# Meeting a Bare Turn and Two Arginines: Nanobody Swaps Against an XRE Family Regulator

The target was an XRE family transcriptional regulator, a class that typically grips DNA through a helix-turn-helix fold. The site studied here posed a mixed chemical problem. Target residues G24, V25 and S26 formed a loop with little side chain to hold, so exposed backbone mattered. Around it stood two positive residues, R22 and R27, the acidic D44 and E51, the polar N45, and small greasy patches at V23, I48 and V52. A binder had to satisfy polar groups and cover grease within a few ångströms.

Target sequence: MSNPIATARRAANLTQHQLATRVGVSRGAVAQWEMESGTRPDIDNAKILCEVLGLTLEQIFADQPGRAA

The binder was a nanobody, numbered sequentially along its chain.

Starting nanobody: DVQLVESGGGLVQPGGSLRLSCAASGDISGIRLMGWYRQAPGKQRELVATITSRGVILYADSVKGRFTISRDNAKNTVYLQMNSLRPEDTAVYYCNARVLISEYRMRRYWGQGTLVTVSS

Here is the predicted structure of the unmutated complex.
């Protein structure tokens, strides 16, 4: 399974802690966003993620790979 | 606890400028994000601009290019420079801070609000 936030974070050479600090959330929130069964970021946090990681909102809220649409 | 004190609101003509300030005090070492929300009568409170402790800035589309958020770390104060003001910018502007409580928990603090009225 791939997670778009985890993938982009690793590509940017950031730890979960470093991403959390840049977004202004707890590390636990980032961990939850990267889990299959975890929470999704709210819209304001998602927009900050777009700024930090270069993702789109569509990428953040997309379904699992191979099941999009 | 964190206390937020806003200032700088007022009455201004369309096209005018205002600068809002929000000074944070108390247990400020845990602040990870500060910013501004606004609420017009009959509308929901909406994000205007935020800045994180690492300097990541987000603007609402409606204010991008007209408003600038900045931070003075020495004073623990954030500013919102509002230029080219329009009647639709009329609202109560609230300062907000997110404070890290633990590895898993954040808490939000709000100021009392400062009224901005844009009217000819």
């Amino acid at each position: 399974m791939s997670n778009p936030i985890a993938t982009a974070r690793r590509a940017a050479n950031l730890t979960q802690h470093q991403l959390a600090t840049r977004v202004g959330v707890s590390r636990g929130a980032v961990a939850q966003w990267e889990m299959e069964s975890g929470t999704r970021p709210d819209i304001d946090n998602a927009k900050i993620l777009c700024e930090v990681l270069g993702l789109t909102l569509e990428q953040i809220f997309a379904d699992q790979p191979g099941r999009a649409a | 606890d964190v206390q937020l004190v806003e200032s700088g609101g007022g009455l201004v003509q369309p096209g005018g400028s205002l600068r809002l300030s929000c000074a944070a005090s108390g247990d400020i070492s845990g602040i990870r994000l500060m910013g501004w929300y606004r609420q017009a009568p009959g509308k929901q409170r909406e994000l205007v601009a935020t800045i994180t402790s690492r300097g990541v800035i987000l603007y609402a589309d409606s204010v991008k290019g007209r408003f600038t958020i900045s931070r003075d770390n020495a004073k623990n104060t954030v500013y919102l420079q509002m230029n080219s003001l329009r009647p639709e910018d009329t609202a109560v502007y609230y300062c907000n801070a997110r404070v890290l409580i633990s590895e898993y928990r954040m808490r939000r603090y709000w100021g009392q609000g400062t009224l901005v009225t844009v009217s000819s």

In the starting model, CDR2 lay along R22, V23, I48 and V52, while CDR3 covered the loop and reached R27 and N45. R32 in CDR1 rested on G24. Everything that follows, structures and outcomes alike, was computed at the modelled interface; nothing was measured. The starting design served as the first reference.

## R54Y/V56T/Y104D

The first candidate combined two CDR2 swaps, R54Y and V56T, with Y104D in CDR3. Its predicted binding was essentially unchanged, so the reference stayed. Y54 kept R54's packing on target T21 and R22 and added a hydrogen bond to R22. T56 gave up V56's packing on R22 and V52 for a side-chain hydrogen bond to the R22 backbone. D104 made only slight contact where Y104 had packed on G28, and nearby T52 lost its own bond to the R22 backbone. Gains and losses probably offset each other, but the three effects cannot be separated.

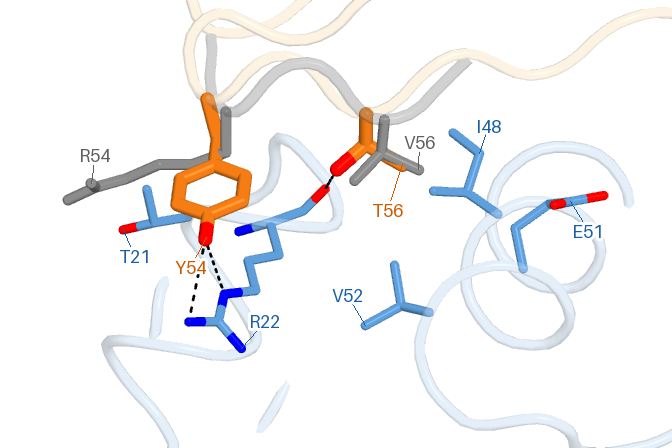
Close-up of R54Y/V56T near target residues T21, R22, I48, E51 and V52, with the old side chains gray, the new ones orange and the target blue. Here and below, any dashes link polar atoms that lie close in one sampled model; some don't hold up in repeat predictions, and the text doesn't count them.

## R98Q

The next candidate carried R98Q, in CDR3. It ranked far worse, and the reference held. R98 had used its side chain to hydrogen-bond both the G24 backbone and N45 of the target. For Q98 the model found no placement it could trust. Glutamine is polar too, but shorter and uncharged, which may be why it was a poor substitute.

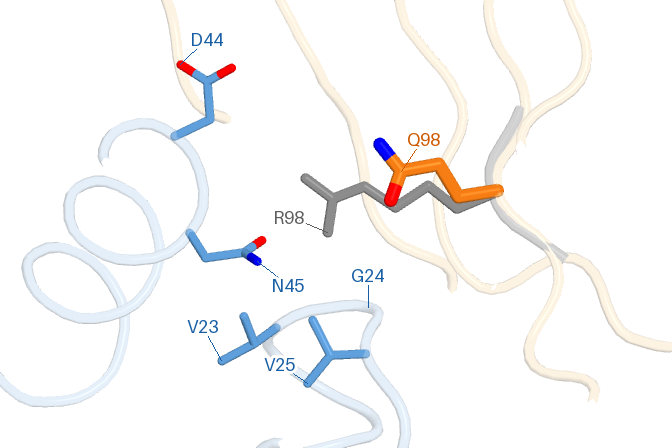
Close-up of R98Q, laid onto the earlier design's pose, with target residues V23, G24, V25, D44 and N45.

## I57F

I57F, in CDR2, gave a candidate that was less likely to bind, by the model, and it was not carried forward. I57 had only grazed target E51, and F57 had no reliable position at all. The larger aromatic ring may have been hard to accommodate, though so slight an original contact explains little.

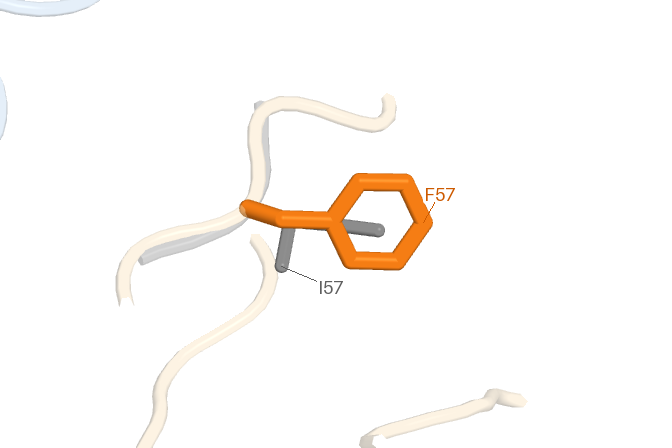
Close-up of I57F, where no target residue is close enough to be drawn.

## L58V

L58V, also in CDR2, outperformed the reference in silico and replaced it. Both side chains packed on the same target residues, K47 and I48, so the contacts themselves do not account for the gain. Perhaps the smaller valine simply fitted this spot with less crowding.

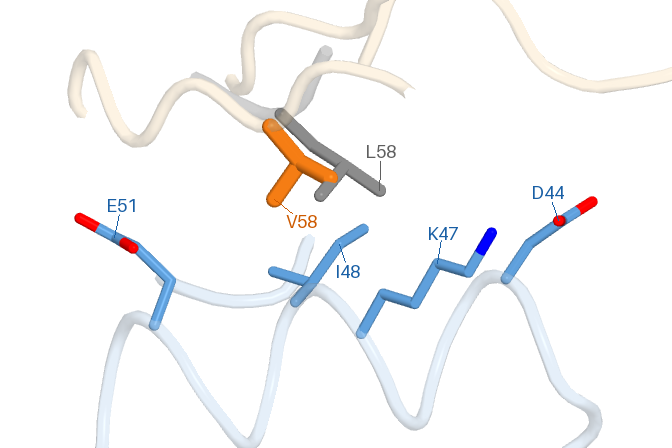
Close-up of L58V with target residues D44, K47, I48 and E51.

## S53A

With V58 in place, the next candidate tested S53A in CDR2. It was inferior by the score, and the reference remained. S53 had made a marginal contact with target T21; A53 made no consistent one. Losing the polar hydroxyl may have mattered, but the contact was too small to make that more than a guess.

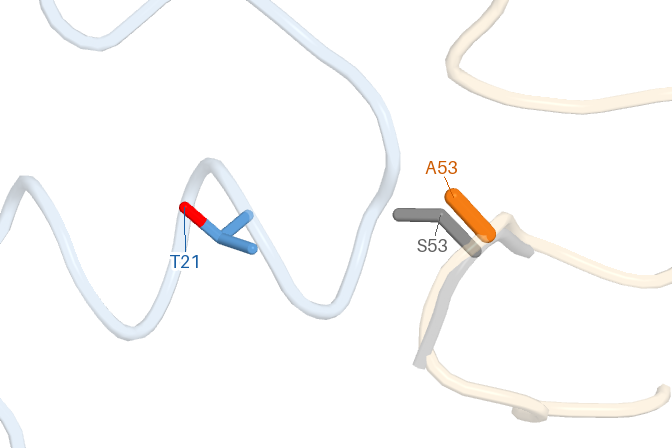
Close-up of S53A with target residue T21.

## S102Y

S102Y placed a large aromatic side chain in CDR3. Predicted binding was sharply reduced, and the reference stood. S102 had sat at the edge of target S26, whereas Y102 could not be placed with confidence. The added bulk is a plausible cause.

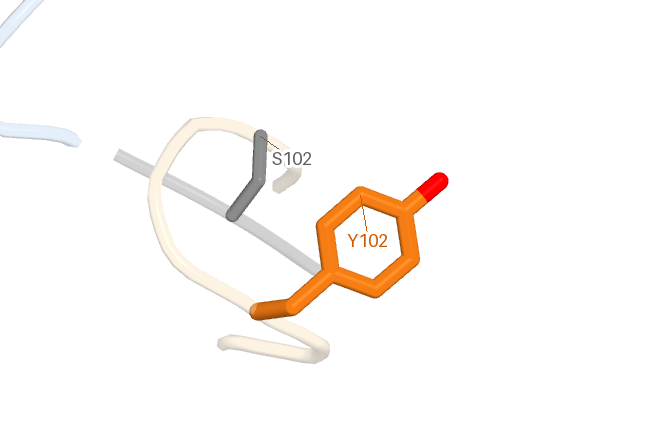
Close-up of S102Y, where no target residue is close enough to be drawn.

## S102L

The same position then received leucine, S102L. This candidate, too, underperformed by a wide margin in silico, leaving the reference as it was. Again the light touch on S26 gave way to an uncertain pose. Leucine is both larger and greasier than serine, and either property could have counted against it.

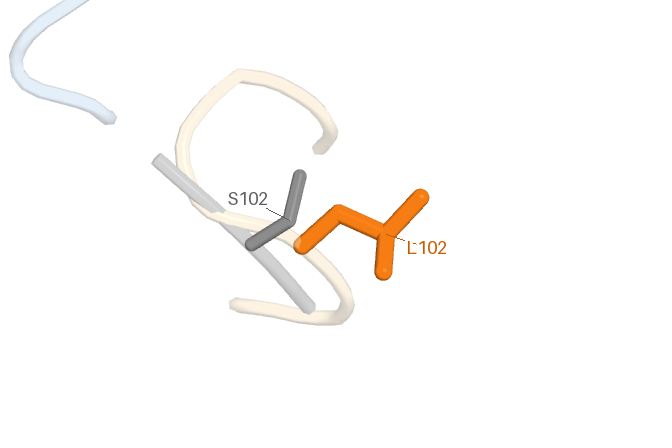
Close-up of S102L, where no target residue is close enough to be drawn.

## T50Y/T52Y/S102I

Here two CDR2 swaps, T50Y and T52Y, were joined by S102I in CDR3. The candidate was much less likely to bind, by the model, and the reference was kept. T52 had been the busiest of the three, with a side-chain hydrogen bond to the R22 backbone and packing on target R22 and V23. T50 had only skimmed I48, and S102 only S26. None of the replacements settled into a dependable pose. Three bulkier side chains at once may have been too much, but no single swap can be blamed from this result.

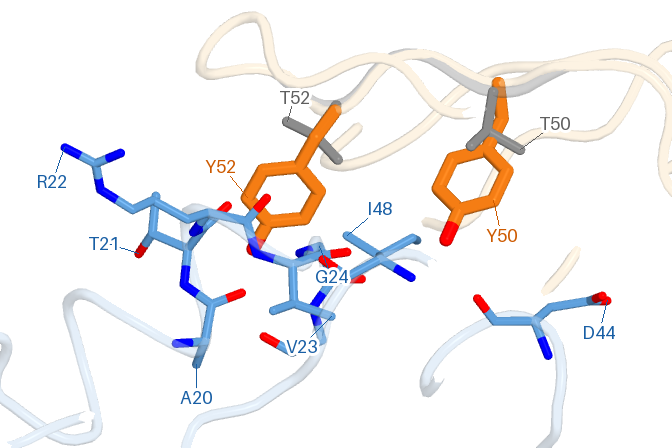
Close-up of T50Y/T52Y, laid onto the earlier design's pose, with target residues A20, T21, R22, V23, G24, V25, D44 and I48.

## L100V

L100V trimmed a greasy CDR3 side chain. The candidate ranked better and became the reference. L100 had packed on target S26; V100 packed on both V25 and S26. Elsewhere, R98 gained a hydrogen bond to the V23 backbone, while Y104 lost its packing on G28. The smaller side chain may have let CDR3 sit more favorably against the loop.

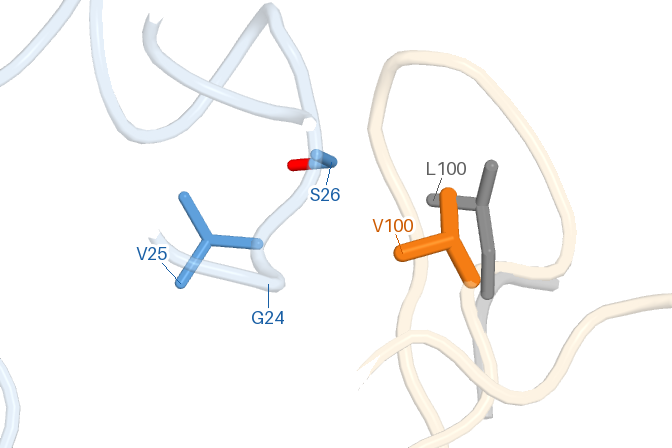
Close-up of L100V with target residues G24, V25 and S26.

## R32W

In CDR1, R32W exchanged a charged side chain for a large aromatic one. By the score it was far inferior, and the reference did not change. R32 had packed on target G24, but W32 had no trustworthy placement. Tryptophan's size is a likely problem beside this loop.

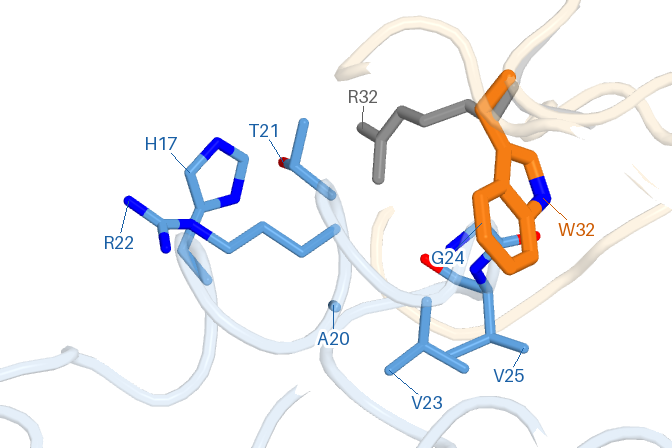
Close-up of R32W, laid onto the earlier design's pose, with target residues H17, A20, T21, R22, V23, G24 and V25.

## T52L

T52L tested position 52 alone. Predicted binding fell heavily, and the reference stayed put. In that reference, T52 hydrogen-bonded the R22 backbone and packed on target R22, V23 and I48. L52 found no confident position. Leucine cannot make the side-chain hydrogen bond, which probably contributed to the drop.

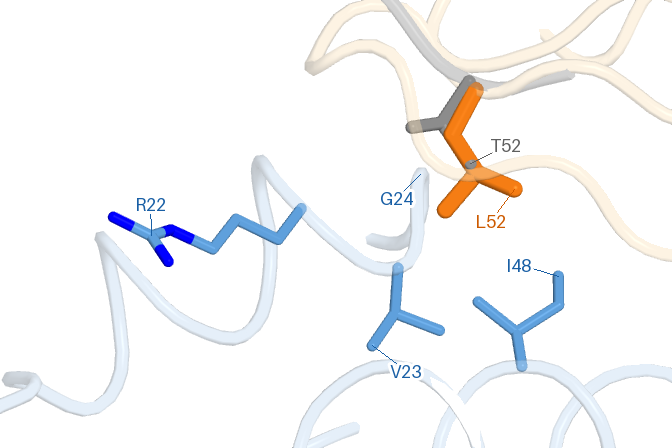
Close-up of T52L, laid onto the earlier design's pose, with target residues R22, V23, G24 and I48.

## R32A/R54A/E103D

This candidate joined R32A in CDR1, R54A in CDR2 and E103D in CDR3. It was superior by the score and became the new reference. A32 still packed on target G24. A54 kept its packing on R22 but not on T21, and it removed a positive charge that had sat close to the positive R22. D103 retained E103's salt bridge with R27 and its backbone hydrogen bonds to S26 and G28. Relief of like-charge repulsion at R22 may have helped, but the swaps came together and the credit remains shared.

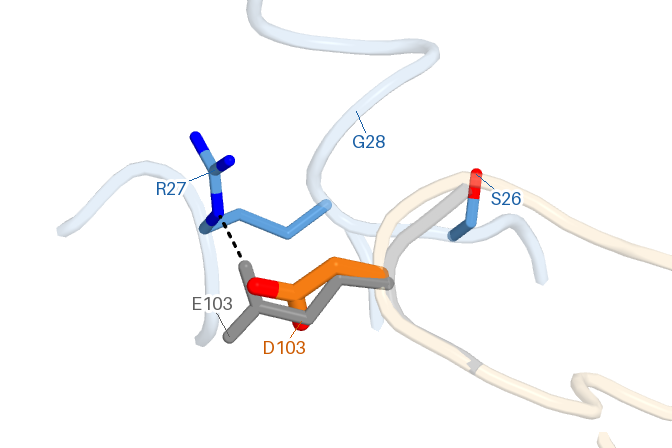
Close-up of E103D with target residues S26, R27 and G28.

## D103E

D103E restored glutamate while keeping the two new alanines. It ranked about level with the reference, which was retained. E103 made the same salt bridge and backbone bonds as D103, and Y104 added a hydrogen bond to target R27. Since both acids carry the same charge, similar behavior is unsurprising. It also suggests that E103D contributed little to the previous gain.

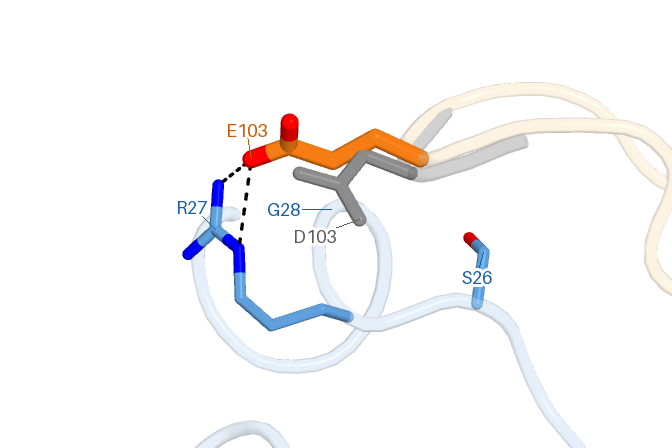
Close-up of D103E with target residues S26, R27 and G28.

## D103A

D103A removed the acid altogether. The model saw no clear difference in binding, and the reference was unchanged. The salt bridge with target R27 disappeared, but the backbone hydrogen bonds to S26 and G28 survived, since they do not depend on the side chain. Y104 again bonded to R27, perhaps compensating in part.

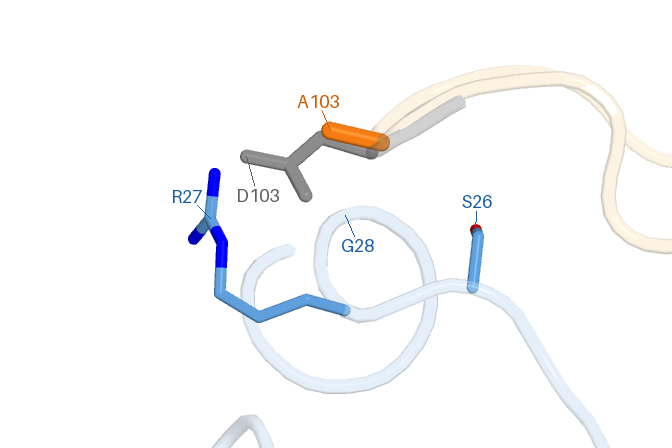
Close-up of D103A with target residues S26, R27 and G28.

## M106I

M106I, late in CDR3, underperformed in silico, so the reference stayed. M106 had packed on target V25 and S26; I106 made only slight contact with S26. R98 also lost its bond to the V23 backbone. Isoleucine's shorter reach may explain the thinner coverage.

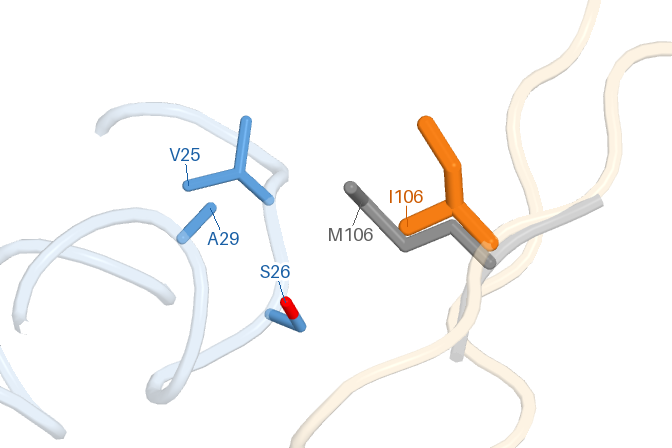
Close-up of M106I with target residues V25, S26 and A29.

## S102H

Histidine was then placed at position 102, as S102H. Predicted binding was about the same, and the reference was not replaced. H102 stayed at the margin of target S26, much as S102 had, while Y104 gained a hydrogen bond to R27. That extra bond brought no visible advantage. Histidine's polarity may have made it easier to tolerate than leucine, though the contacts do not show why it fared better than tyrosine.

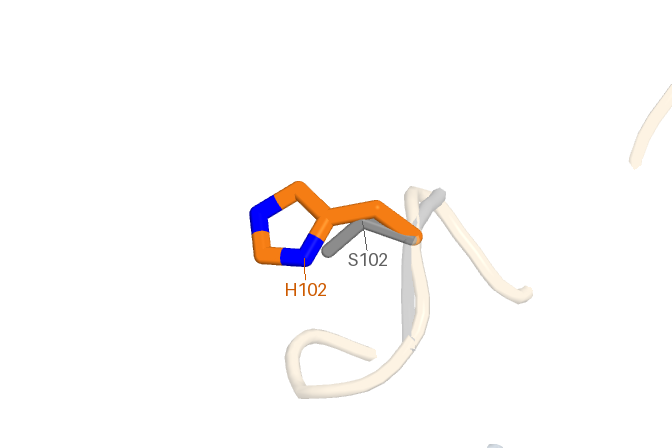
Close-up of S102H, where no target residue is close enough to be drawn.

## The overall best

The best design was the reference set by R32A/R54A/E103D, which also carried L58V and L100V. It ranked far better than the starting nanobody, with a confidently predicted interface.

Final nanobody: DVQLVESGGGLVQPGGSLRLSCAASGDISGIALMGWYRQAPGKQRELVATITSAGVIVYADSVKGRFTISRDNAKNTVYLQMNSLRPEDTAVYYCNARVVISDYRMRRYWGQGTLVTVSS

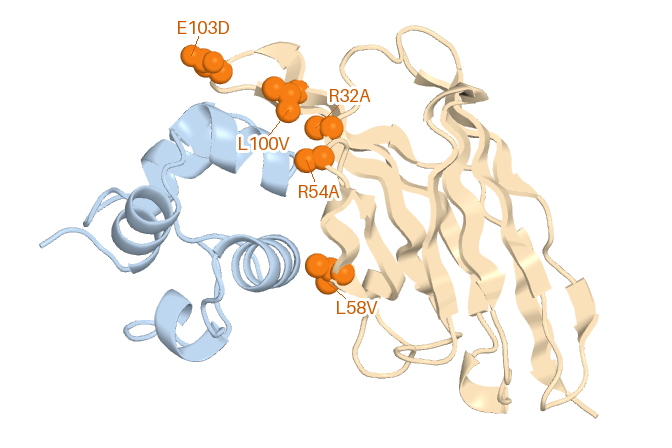
The whole final complex, with the target pale blue, the binder pale orange and the side chains that differ from the start shown as orange spheres.

## What this target wants from a binder

The predictions favor a polar anchor at each side of the loop. Position 98 wants arginine, whose side chain reached N45 and the loop backbone; glutamine was a poor stand-in. Position 52 wants threonine, small and able to hydrogen-bond the R22 backbone; leucine alone cost a great deal.

Between those anchors, the model favors compact grease: valine over leucine at 58, against K47 and I48, and at 100, against V25 and S26. Smaller was not always better, since methionine outranked isoleucine at 106. Isoleucine was preferred to phenylalanine at 57, and serine to alanine at 53, though contacts explain those two poorly.

Near G24 and R22, alanine at 32 and 54 belonged to an improved combination, but neither was tested alone. Tryptophan at 32 is best avoided, and an arginine beside R22 looks doubtful. At 103, aspartate, glutamate and alanine ranked alike, so the salt bridge with R27 seems optional while the backbone bonds persist. At 102, serine or histidine is the safer choice; tyrosine and leucine were strongly disfavored.